Interviewer: The target is a PTS EIIB type-3 domain-containing protein from Actinomycetota: MTQVLVVCAAGASSTFLVRRLTDLASAAGLTWSFAPSSVDSIRDDSTSIVAVSSHVATPQVLDSLITRGISHVVLPDTVRGGFGAEDALAEILSFVDDNDGHAGSIVEPHRVEGTN

The starting binder is an antibody Fv: VH: QVQLVQSGAEVKKPGASVKVSCKASGYTFTRNYINWMRQAPGQGLEWMGWIDPSDGLTTYADKFQGRVTFTLDTSISTAYMELSRLRSDDTAVYYCARISRWFMPLTYWGQGTLVTVSS VL: DVVMTQSPLSLPVTLGQPASISCRSSQSLQDNSPLSGVHWYLQKPGQSPQLLIYLVIIRKSGVPDRFSGSGSGTDFTLKISRVEAEDVGVYYCMQWLGNSQTFGQGTKLEIK

Co-folded model of the target and the binder:
């Protein structure tokens, strides 16, 4: 199961966003989980996708994630106050596409042997 | 600036073959699938199959099995579709499109190639 | 074989009014493939098709929020909350299940 850790500025906002993302992913047919988190609570060996709100994504936070080798995506400015879950999910999916399925944590596409 | 550019229009006689090219740019060619579709005049879209440029694995739609062949030239980031034993009802616009390996199927389409089959 | 059935096939709409397009599959569209699901395309007159919505509900970047997708199982819907002149064209649902793809017949949306 793919897990996304959501890093936001405020606890109530992150809880609402996480609930909305969970509902959207389920509606999109994805077996993903979302959880609120903080940069400091994320383990260096985590295989989770880390989604950082734009308000939290300071150069210092991003440099920390990069230095620790933690894969992350910065969410669009439209994601704030617990709103913008649709834009957030779309950005996370684009990140996965750009990073070739996130190091094996995503189920590979169906492959079917062709006939000549 | 992902781009798929197809070869130009063709006029063929029944029984001939046609080979349509699809040149990709703006991304790593082997990281995404190439899909082939066609659209007869005034009709809907019809899937023909796809190819994985990373290893050449192909899937052909049942209707075209035995008549269609997908090939690649990875040195020039180009996919080819060849349809043999053409009939008049093969007259259509043929499209290539990129399939994201993961989530966004058919995000970038070629401009289409009109193939006219007439005696 | 999965068959995707769209309704209506012709959809004249008054400018500014809502529109709804239905797509029904002949079998349930549930598996764990990331590409599996229903996707929606618009072919504007004289153009190649363009992706609007993928994975049932996700709008492609740049698609206005007046477009929304919904559905599960065998029944899927594309809605336009307020039709604009630029929305004219043929809408296709497409399903990918296993190793094959199926397009619906298309729904021609036009301003009446």
């Amino acid at each position: 199961m793919t897990q996304v850790l959501v890093v936001c500025a405020a606890g109530a906002s992150s809880t609402f966003l996480v609930r909305r993302l969970t509902d959207l992913a389920s509606a999109a047919g994805l077996t993903w989980s979302f959880a609120p988190s903080s940069v400091d609570s994320i383990r260096d060996d985590s295989t989770s996708i880390v989604a950082v709100s734009s308000h939290v994504a300071t150069p210092q936070v991003l440099d920390s994630l990069i230095t620790r080798g933690i894969s992350h995506v910065v969410l669009p400015d439209t994601v704030r106050g617990g709103f913008g879950a649709e834009d957030a999910l779309a950005e996370i999916l684009s990140f996965v596409d750009d990073n070739d399925g996130h190091a094996g944590s995503i189920v590979e596409p169906h492959r079917v042997e062709g006939t000549n | 600036q992902v781009q798929l550019v197809q070869s130009g229009a063709e006029v063929k006689k029944p029984g001939a073959s046609v080979k349509v090219s699809c040149k990709a740019s703006g991304y790593t060619f082997t990281r995404n699938y190439i899909n082939w579709m066609r659209q007869a005049p005034g009709q809907g879209l019809e899937w023909m199959g796809w190819i994985d440029p990373s290893d050449g694995l192909t899937t052909y739609a049942d209707k075209f099995q035995g008549r269609v062949t997908f090939t690649l030239d990875t040195s020039i980031s180009t996919a080819y579709m060849e349809l043999s034993r053409l009939r008049s009802d093969d007259t259509a616009v043929y499209y290539c499109a990129r399939i994201s390996r993961w989530f966004m199927p058919l995000t970038y389409w070629g401009q289409g190639t009109l193939v006219t089959v007439s005696s | 074989d999965v068959v995707m059935t769209q309704s209506p096939l012709s959809l004249p709409v008054t400018l500014g009014q809502p529109a709804s397009i239905s797509c029904r599959s002949s079998q349930s569209l549930q598996d764990n493939s990331p590409l599996s699901g229903v996707h929606w395309y618009l072919q504007k007159p004289g153009q190649s098709p363009q992706l609007l919505i993928y994975l049932v509900i996700i709008r492609k970047s740049g698609v206005p929020d007046r477009f929304s997708g919904s559905g599960s199982g065998t029944d899927f819907t594309l809605k336009i909350s307020r039709v604009e002149a630029e929305d004219v064209g043929v809408y296709y649902c497409m399903q990918w299940l296993g190793n094959s793809q199926t397009f619906g017949q298309g729904t021609k949306l036009e301003i009446k």

How does it sit?

Designer: Its structure, like every structure and outcome here, is computed rather than measured. HC and LC mark the binder's heavy and light chains, each numbered sequentially, and unmarked residues are the target's.

In CDR-H3, HC Phe103 lies against Leu30, Trp32, Leu93, Val96 and Asp97, with a backbone hydrogen bond to Asp97. HC Ser100 also hydrogen-bonds to that aspartate, and HC Met104 touches it. HC Trp102 spans Asp97, Asp100, Gly101, Ile106, Glu108 and Pro109. In CDR-L2, LC Ile57 and LC Ile58 cover a helical patch around Ala28.

Interviewer: What does HC F103W do?

Designer: It is predicted to bind worse. Tryptophan cannot be placed reliably, so its contacts are unknown. Its larger ring may fit poorly where phenylalanine meets Trp32, Leu93 and Val96.

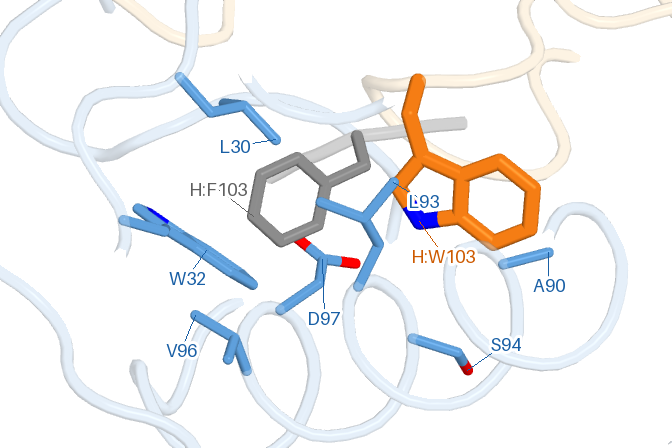
HC F103W, with the old side chain gray, the new one orange and target residues, including Trp32, Leu93 and Val96, blue. These views use one predicted model apiece and draw its polar contacts as dashes; a bond that most other predictions lack is treated as absent in the text.

Interviewer: And LC R59F, in CDR-L2?

Designer: Predicted binding is worse. The arginine only grazes Glu86 and Ala90, and the variant has no dependable pose. Losing a positive charge near a glutamate might matter.

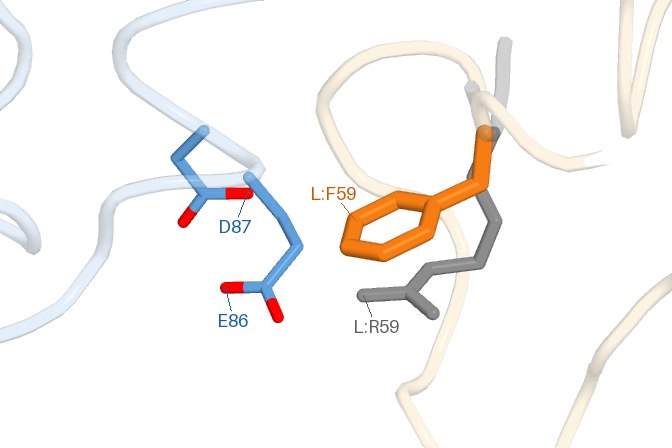
LC R59F beside target Glu86 and Asp87.

Interviewer: What about LC N99D, in CDR-L3?

Designer: This too is predicted to bind worse. The asparagine has no lasting contact and the aspartate's placement is uncertain, so contacts don't explain it.

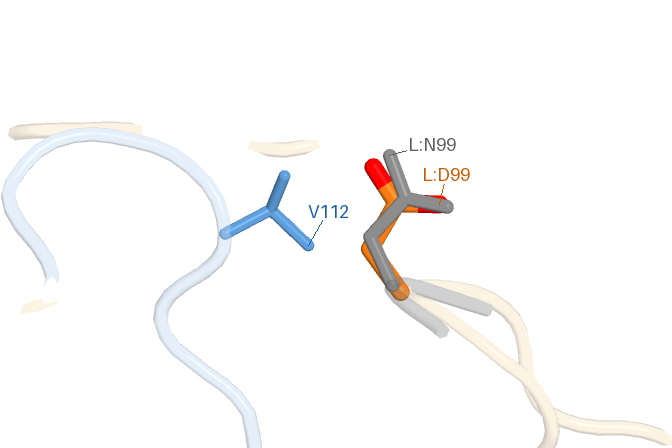
LC N99D near target Val112.

Interviewer: How does HC F103L fare?

Designer: It is predicted to bind about as well, so the starting design remains the parent sequence. Leucine keeps only the Leu93 contact, and HC Met104 leaves Asp97. A new salt bridge from HC Arg98 to Asp97 may compensate, although HC Arg101 approaches the like-charged Arg111.

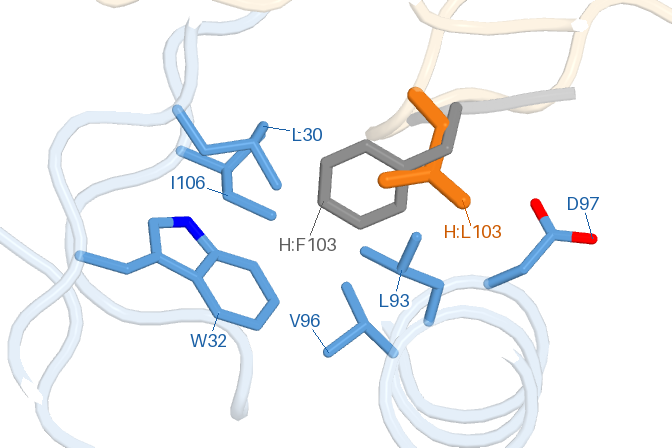
HC F103L among target Leu30, Trp32, Leu93 and Val96.

Interviewer: What happens with LC L35P, in CDR-L1?

Designer: The variant is predicted to bind better and becomes the parent sequence. Leucine has no consistent partner, whereas proline rests against Gly29. LC Leu55 reaches Ala28 and LC Gly98 gains a backbone hydrogen bond to His110, though HC Phe103 loses its packing against Asp97 and HC Arg101 nears Arg111. Replacing leucine may let the light chain settle more favorably.

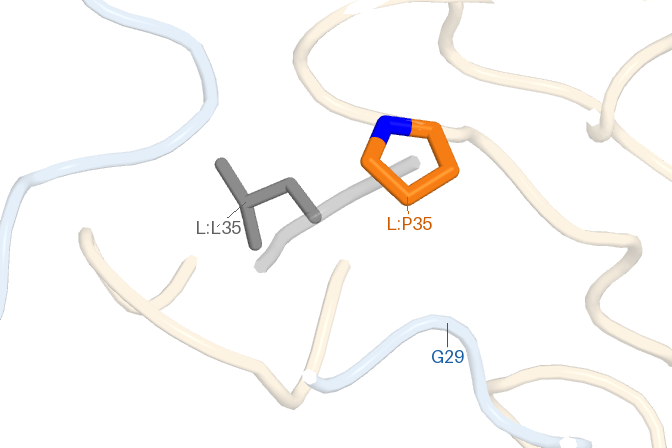
LC L35P beside target Gly29, with the old binder laid onto the new pose.

Interviewer: And HC N32H, in CDR-H1?

Designer: It is predicted to bind worse. Asparagine makes no stable contact, and histidine just brushes Asp97. HC Arg31 gains a salt bridge to Asp100, but HC Met104 loses Ser94, suggesting that the ring disturbs neighboring CDR-H3.

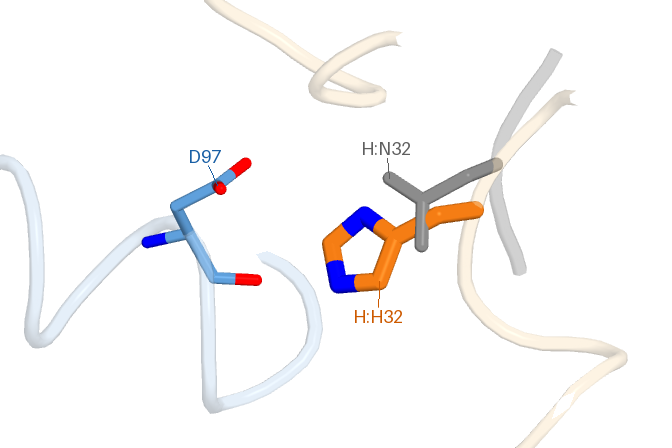
HC N32H near target Asp97.

Interviewer: What comes of HC W102N?

Designer: Worse binding is predicted. In the parent sequence, tryptophan covers Asp100, Gly101, Ile106 and Glu108 and hydrogen-bonds to the Ile106 backbone. Asparagine meets only Val96. Despite gains such as a salt bridge from HC Arg98 to Asp98, contacts with Ser94, Leu24 and Ala90 are lost elsewhere. A small polar side chain probably cannot cover this target loop.

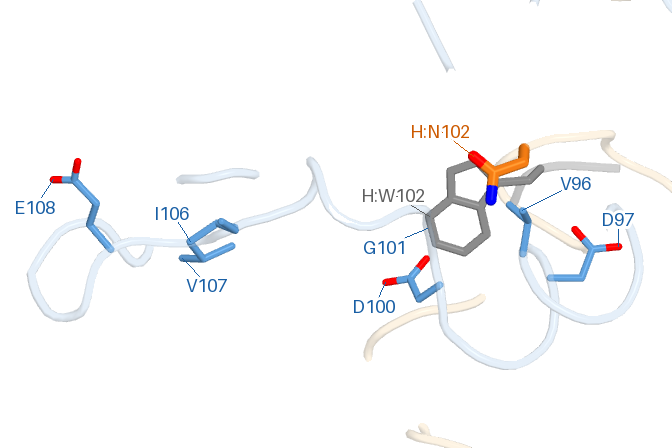
HC W102N with target Val96, Asp100, Ile106 and Glu108.

Interviewer: What about LC P35S?

Designer: Predicted binding is much the same, and proline stays. Serine gives up Gly29 and skims Pro109 and His110, while LC Pro34 loses Pro109 and LC Leu55 loses Ala28. The earlier gain may therefore owe more to removing leucine than to proline's own contact.

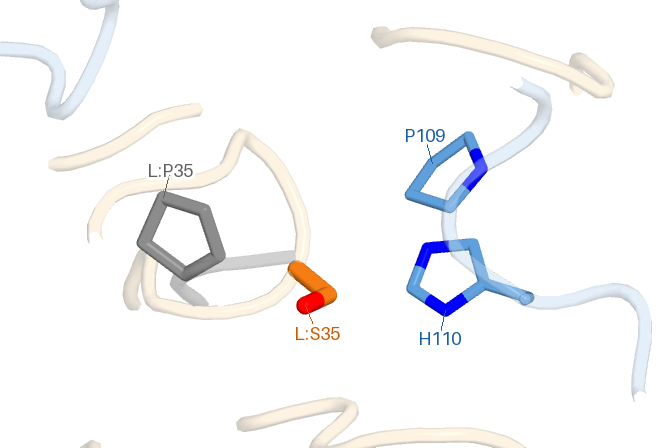
LC P35S near target Pro109 and His110, with the old binder laid onto the new pose.

Interviewer: And HC D55Y, in CDR-H2?

Designer: That variant is predicted to bind worse. Aspartate forms a salt bridge with Arg111, while tyrosine finds no steady partner. HC Asp52 and HC Leu57 also lose Arg111, and LC Gly98 loses its bond to His110. The negative charge seems to help hold this stretch, and new contacts at Asp100 and Leu30 do not make up for it.

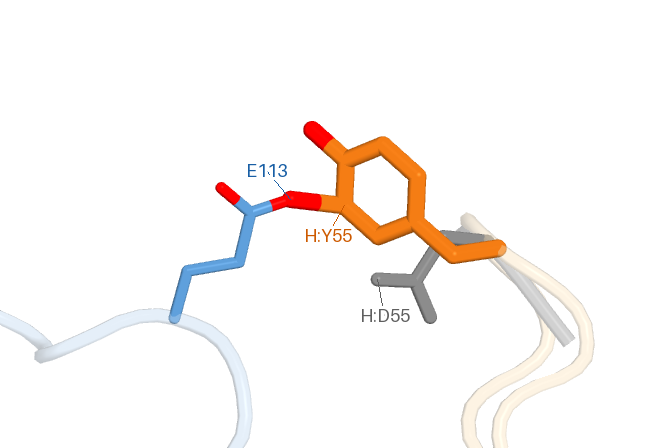
HC D55Y near target Glu113, with the old binder laid onto the new pose.

Interviewer: How does HC W102F turn out?

Designer: It is predicted to bind better and joins the parent sequence. Phenylalanine loses the hydrogen bond to Ile106 but keeps tryptophan's packing partners, adds Asp97 and Val107, and makes a backbone hydrogen bond to Asp97. HC Phe103 regains its Asp97 packing, HC Arg31 pairs with Asp100 and LC Pro35 meets Pro109, while LC Tyr54 leaves Leu93. The smaller ring may cover the loop while seating CDR-H3 more closely.

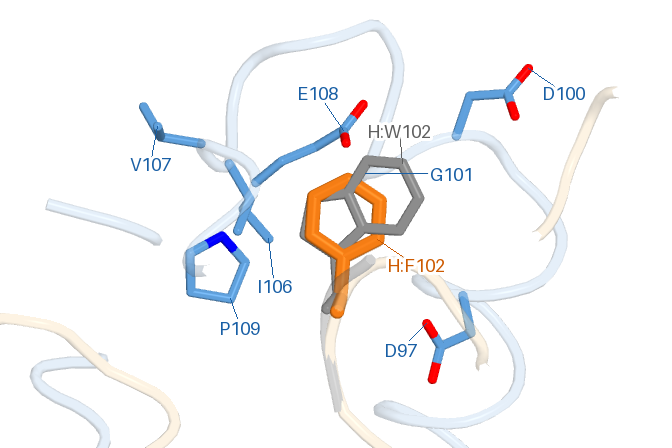
HC W102F among target Asp97, Asp100, Ile106, Val107 and Glu108.

Interviewer: And HC F102Q?

Designer: The prediction is far worse binding. Phenylalanine's broad contact gives way to a pose too uncertain to interpret. Together with the asparagine result, this suggests the site favors an aromatic face over a polar amide.

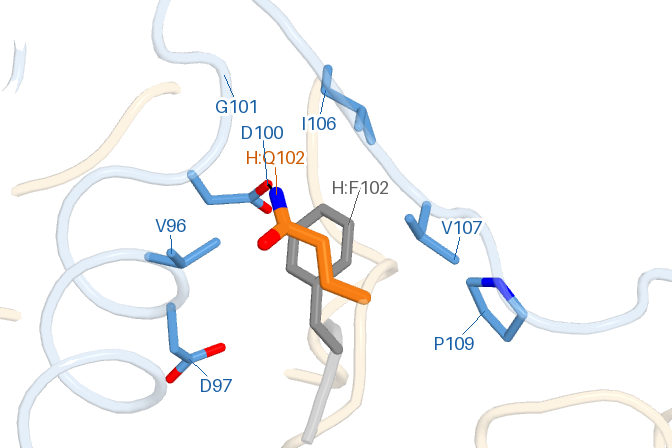
HC F102Q with target Asp97, Asp100, Ile106 and Val107.

Interviewer: What does LC I57V do?

Designer: It is predicted to bind better, and the change is carried forward. Valine touches Leu24, Ala27 and Ala28, just as isoleucine does. HC Arg31 trades its Asp100 salt bridge for a hydrogen bond to the Asp98 backbone, and LC Pro35 leaves Pro109. A shorter side chain may suit this alanine-rich helix, but the contacts give no clear reason.

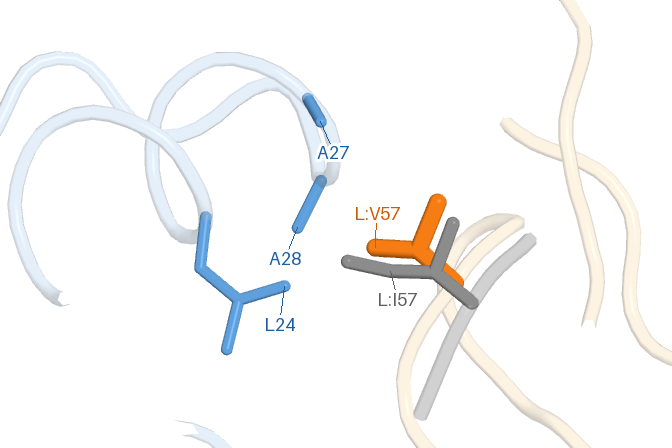
LC I57V against target Leu24, Ala27 and Ala28.

Interviewer: What about HC F103M?

Designer: This variant is predicted to bind far worse. Methionine touches Leu30 and Leu93 but gives up Trp32, Val96 and Asp97, and both it and HC Phe102 lose their backbone bonds to Asp97. A flexible, unbranched chain may brace the loop poorly. Leucine loses similar contacts without penalty in an earlier parent sequence, though, so that explanation is tentative.

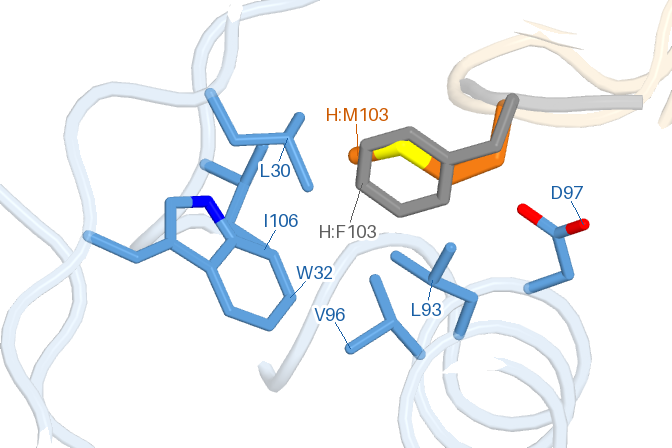
HC F103M among target Leu30, Trp32, Leu93, Val96 and Asp97.

Interviewer: And LC P34G, in CDR-L1?

Designer: Predicted binding hardly moves, so the parent sequence stands. Proline rests against Pro109, whereas glycine only grazes it and Gly29. LC Pro35 picks up the Pro109 contact, perhaps filling in.

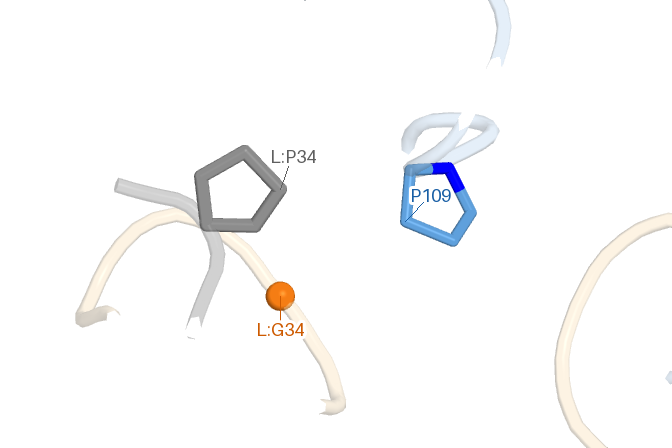
LC P34G beside target Pro109, with the old binder laid onto the new pose.

Interviewer: How does HC S100A fare?

Designer: It is predicted to bind about equally well, and serine is kept. Alanine still touches Asp97 but lacks the hydroxyl for a hydrogen bond. HC Met104 gains a backbone bond to Asp97, which may offset the loss.

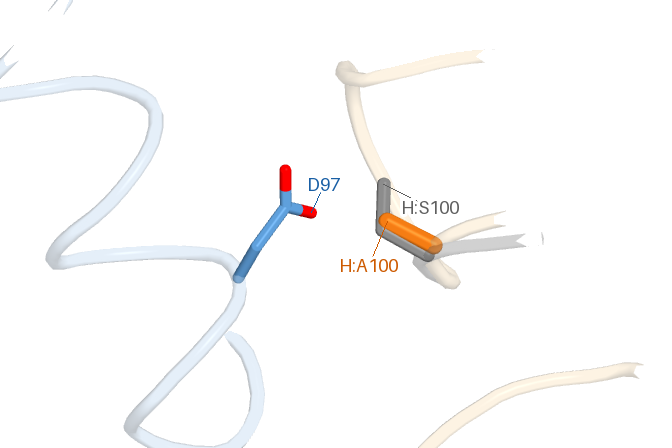
HC S100A beside target Asp97.

Interviewer: What happens with LC N99S?

Designer: Predicted binding is essentially unchanged, and asparagine stays. It lightly touches His110 and Thr115, while serine brushes His110 and Val112. Either small, neutral side chain seems acceptable at this edge.

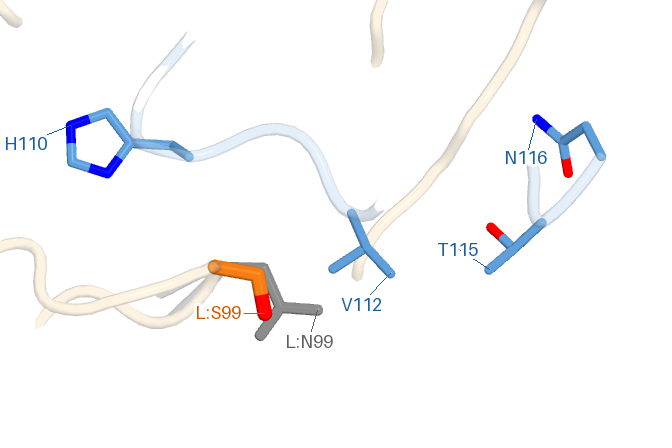
LC N99S near target His110, Val112 and Thr115.

Interviewer: And HC D52N, in CDR-H2?

Designer: It is predicted to bind far worse. Aspartate forms a salt bridge with Arg111 despite lying near the like-charged Glu108, whereas asparagine holds no contact. The pose shifts, and although LC Trp96 gains Pro109, HC Asp55 and HC Leu57 lose Arg111 and HC Phe102 loses its bond to Asp97. Because the two side chains are similar in size, charge is the likely cause.

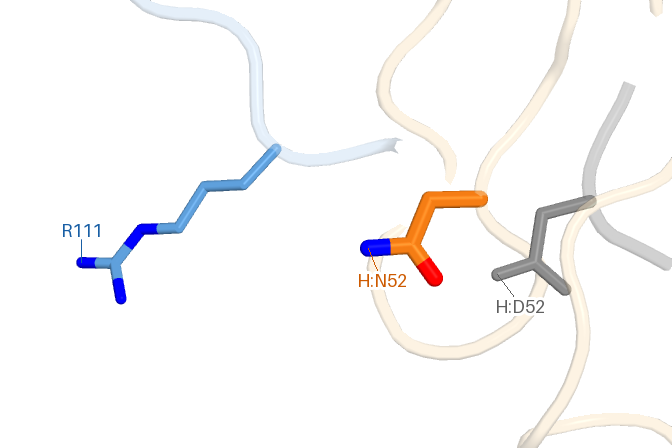
HC D52N near target Arg111.

Interviewer: Which design comes out best overall?

Designer: The one carrying LC L35P, HC W102F and LC I57V. It is predicted to bind far better than the start, with moderate confidence in the modelled interface. Its sequences are: VH: QVQLVQSGAEVKKPGASVKVSCKASGYTFTRNYINWMRQAPGQGLEWMGWIDPSDGLTTYADKFQGRVTFTLDTSISTAYMELSRLRSDDTAVYYCARISRFFMPLTYWGQGTLVTVSS VL: DVVMTQSPLSLPVTLGQPASISCRSSQSLQDNSPPSGVHWYLQKPGQSPQLLIYLVVIRKSGVPDRFSGSGSGTDFTLKISRVEAEDVGVYYCMQWLGNSQTFGQGTKLEIK

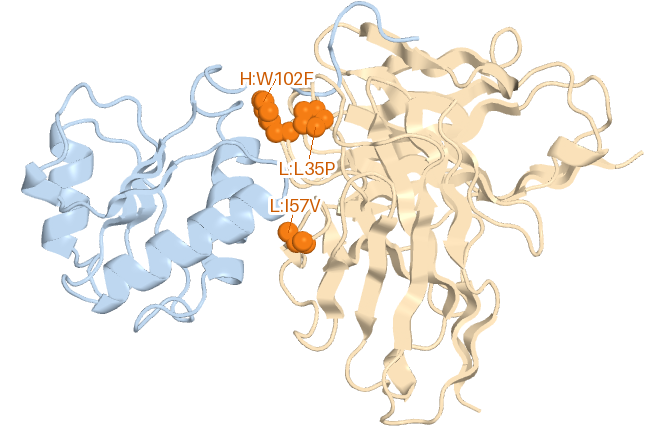
The final complex, with the target pale blue, the binder pale orange and side chains that differ from the start as orange spheres.

Interviewer: What does this target want from a binder?

Designer: The predictions favor phenylalanine at both HC 102 and HC 103, one covering the loop around Ile106 and the other the hydrophobic patch of Trp32, Leu93 and Val96, each with a backbone bond to Asp97. They favor aspartates at HC 52 and HC 55 to pair with Arg111, a compact hydrophobic valine at LC 57, and proline or serine over leucine at LC 35. Glycine at LC 34, alanine at HC 100 and serine at LC 99 appear tolerated.

They argue against removing either CDR-H2 charge, putting polar amides at HC 102, or using tryptophan or methionine at HC 103. Histidine at HC 32, phenylalanine at LC 59 and aspartate at LC 99 are also expected to weaken binding.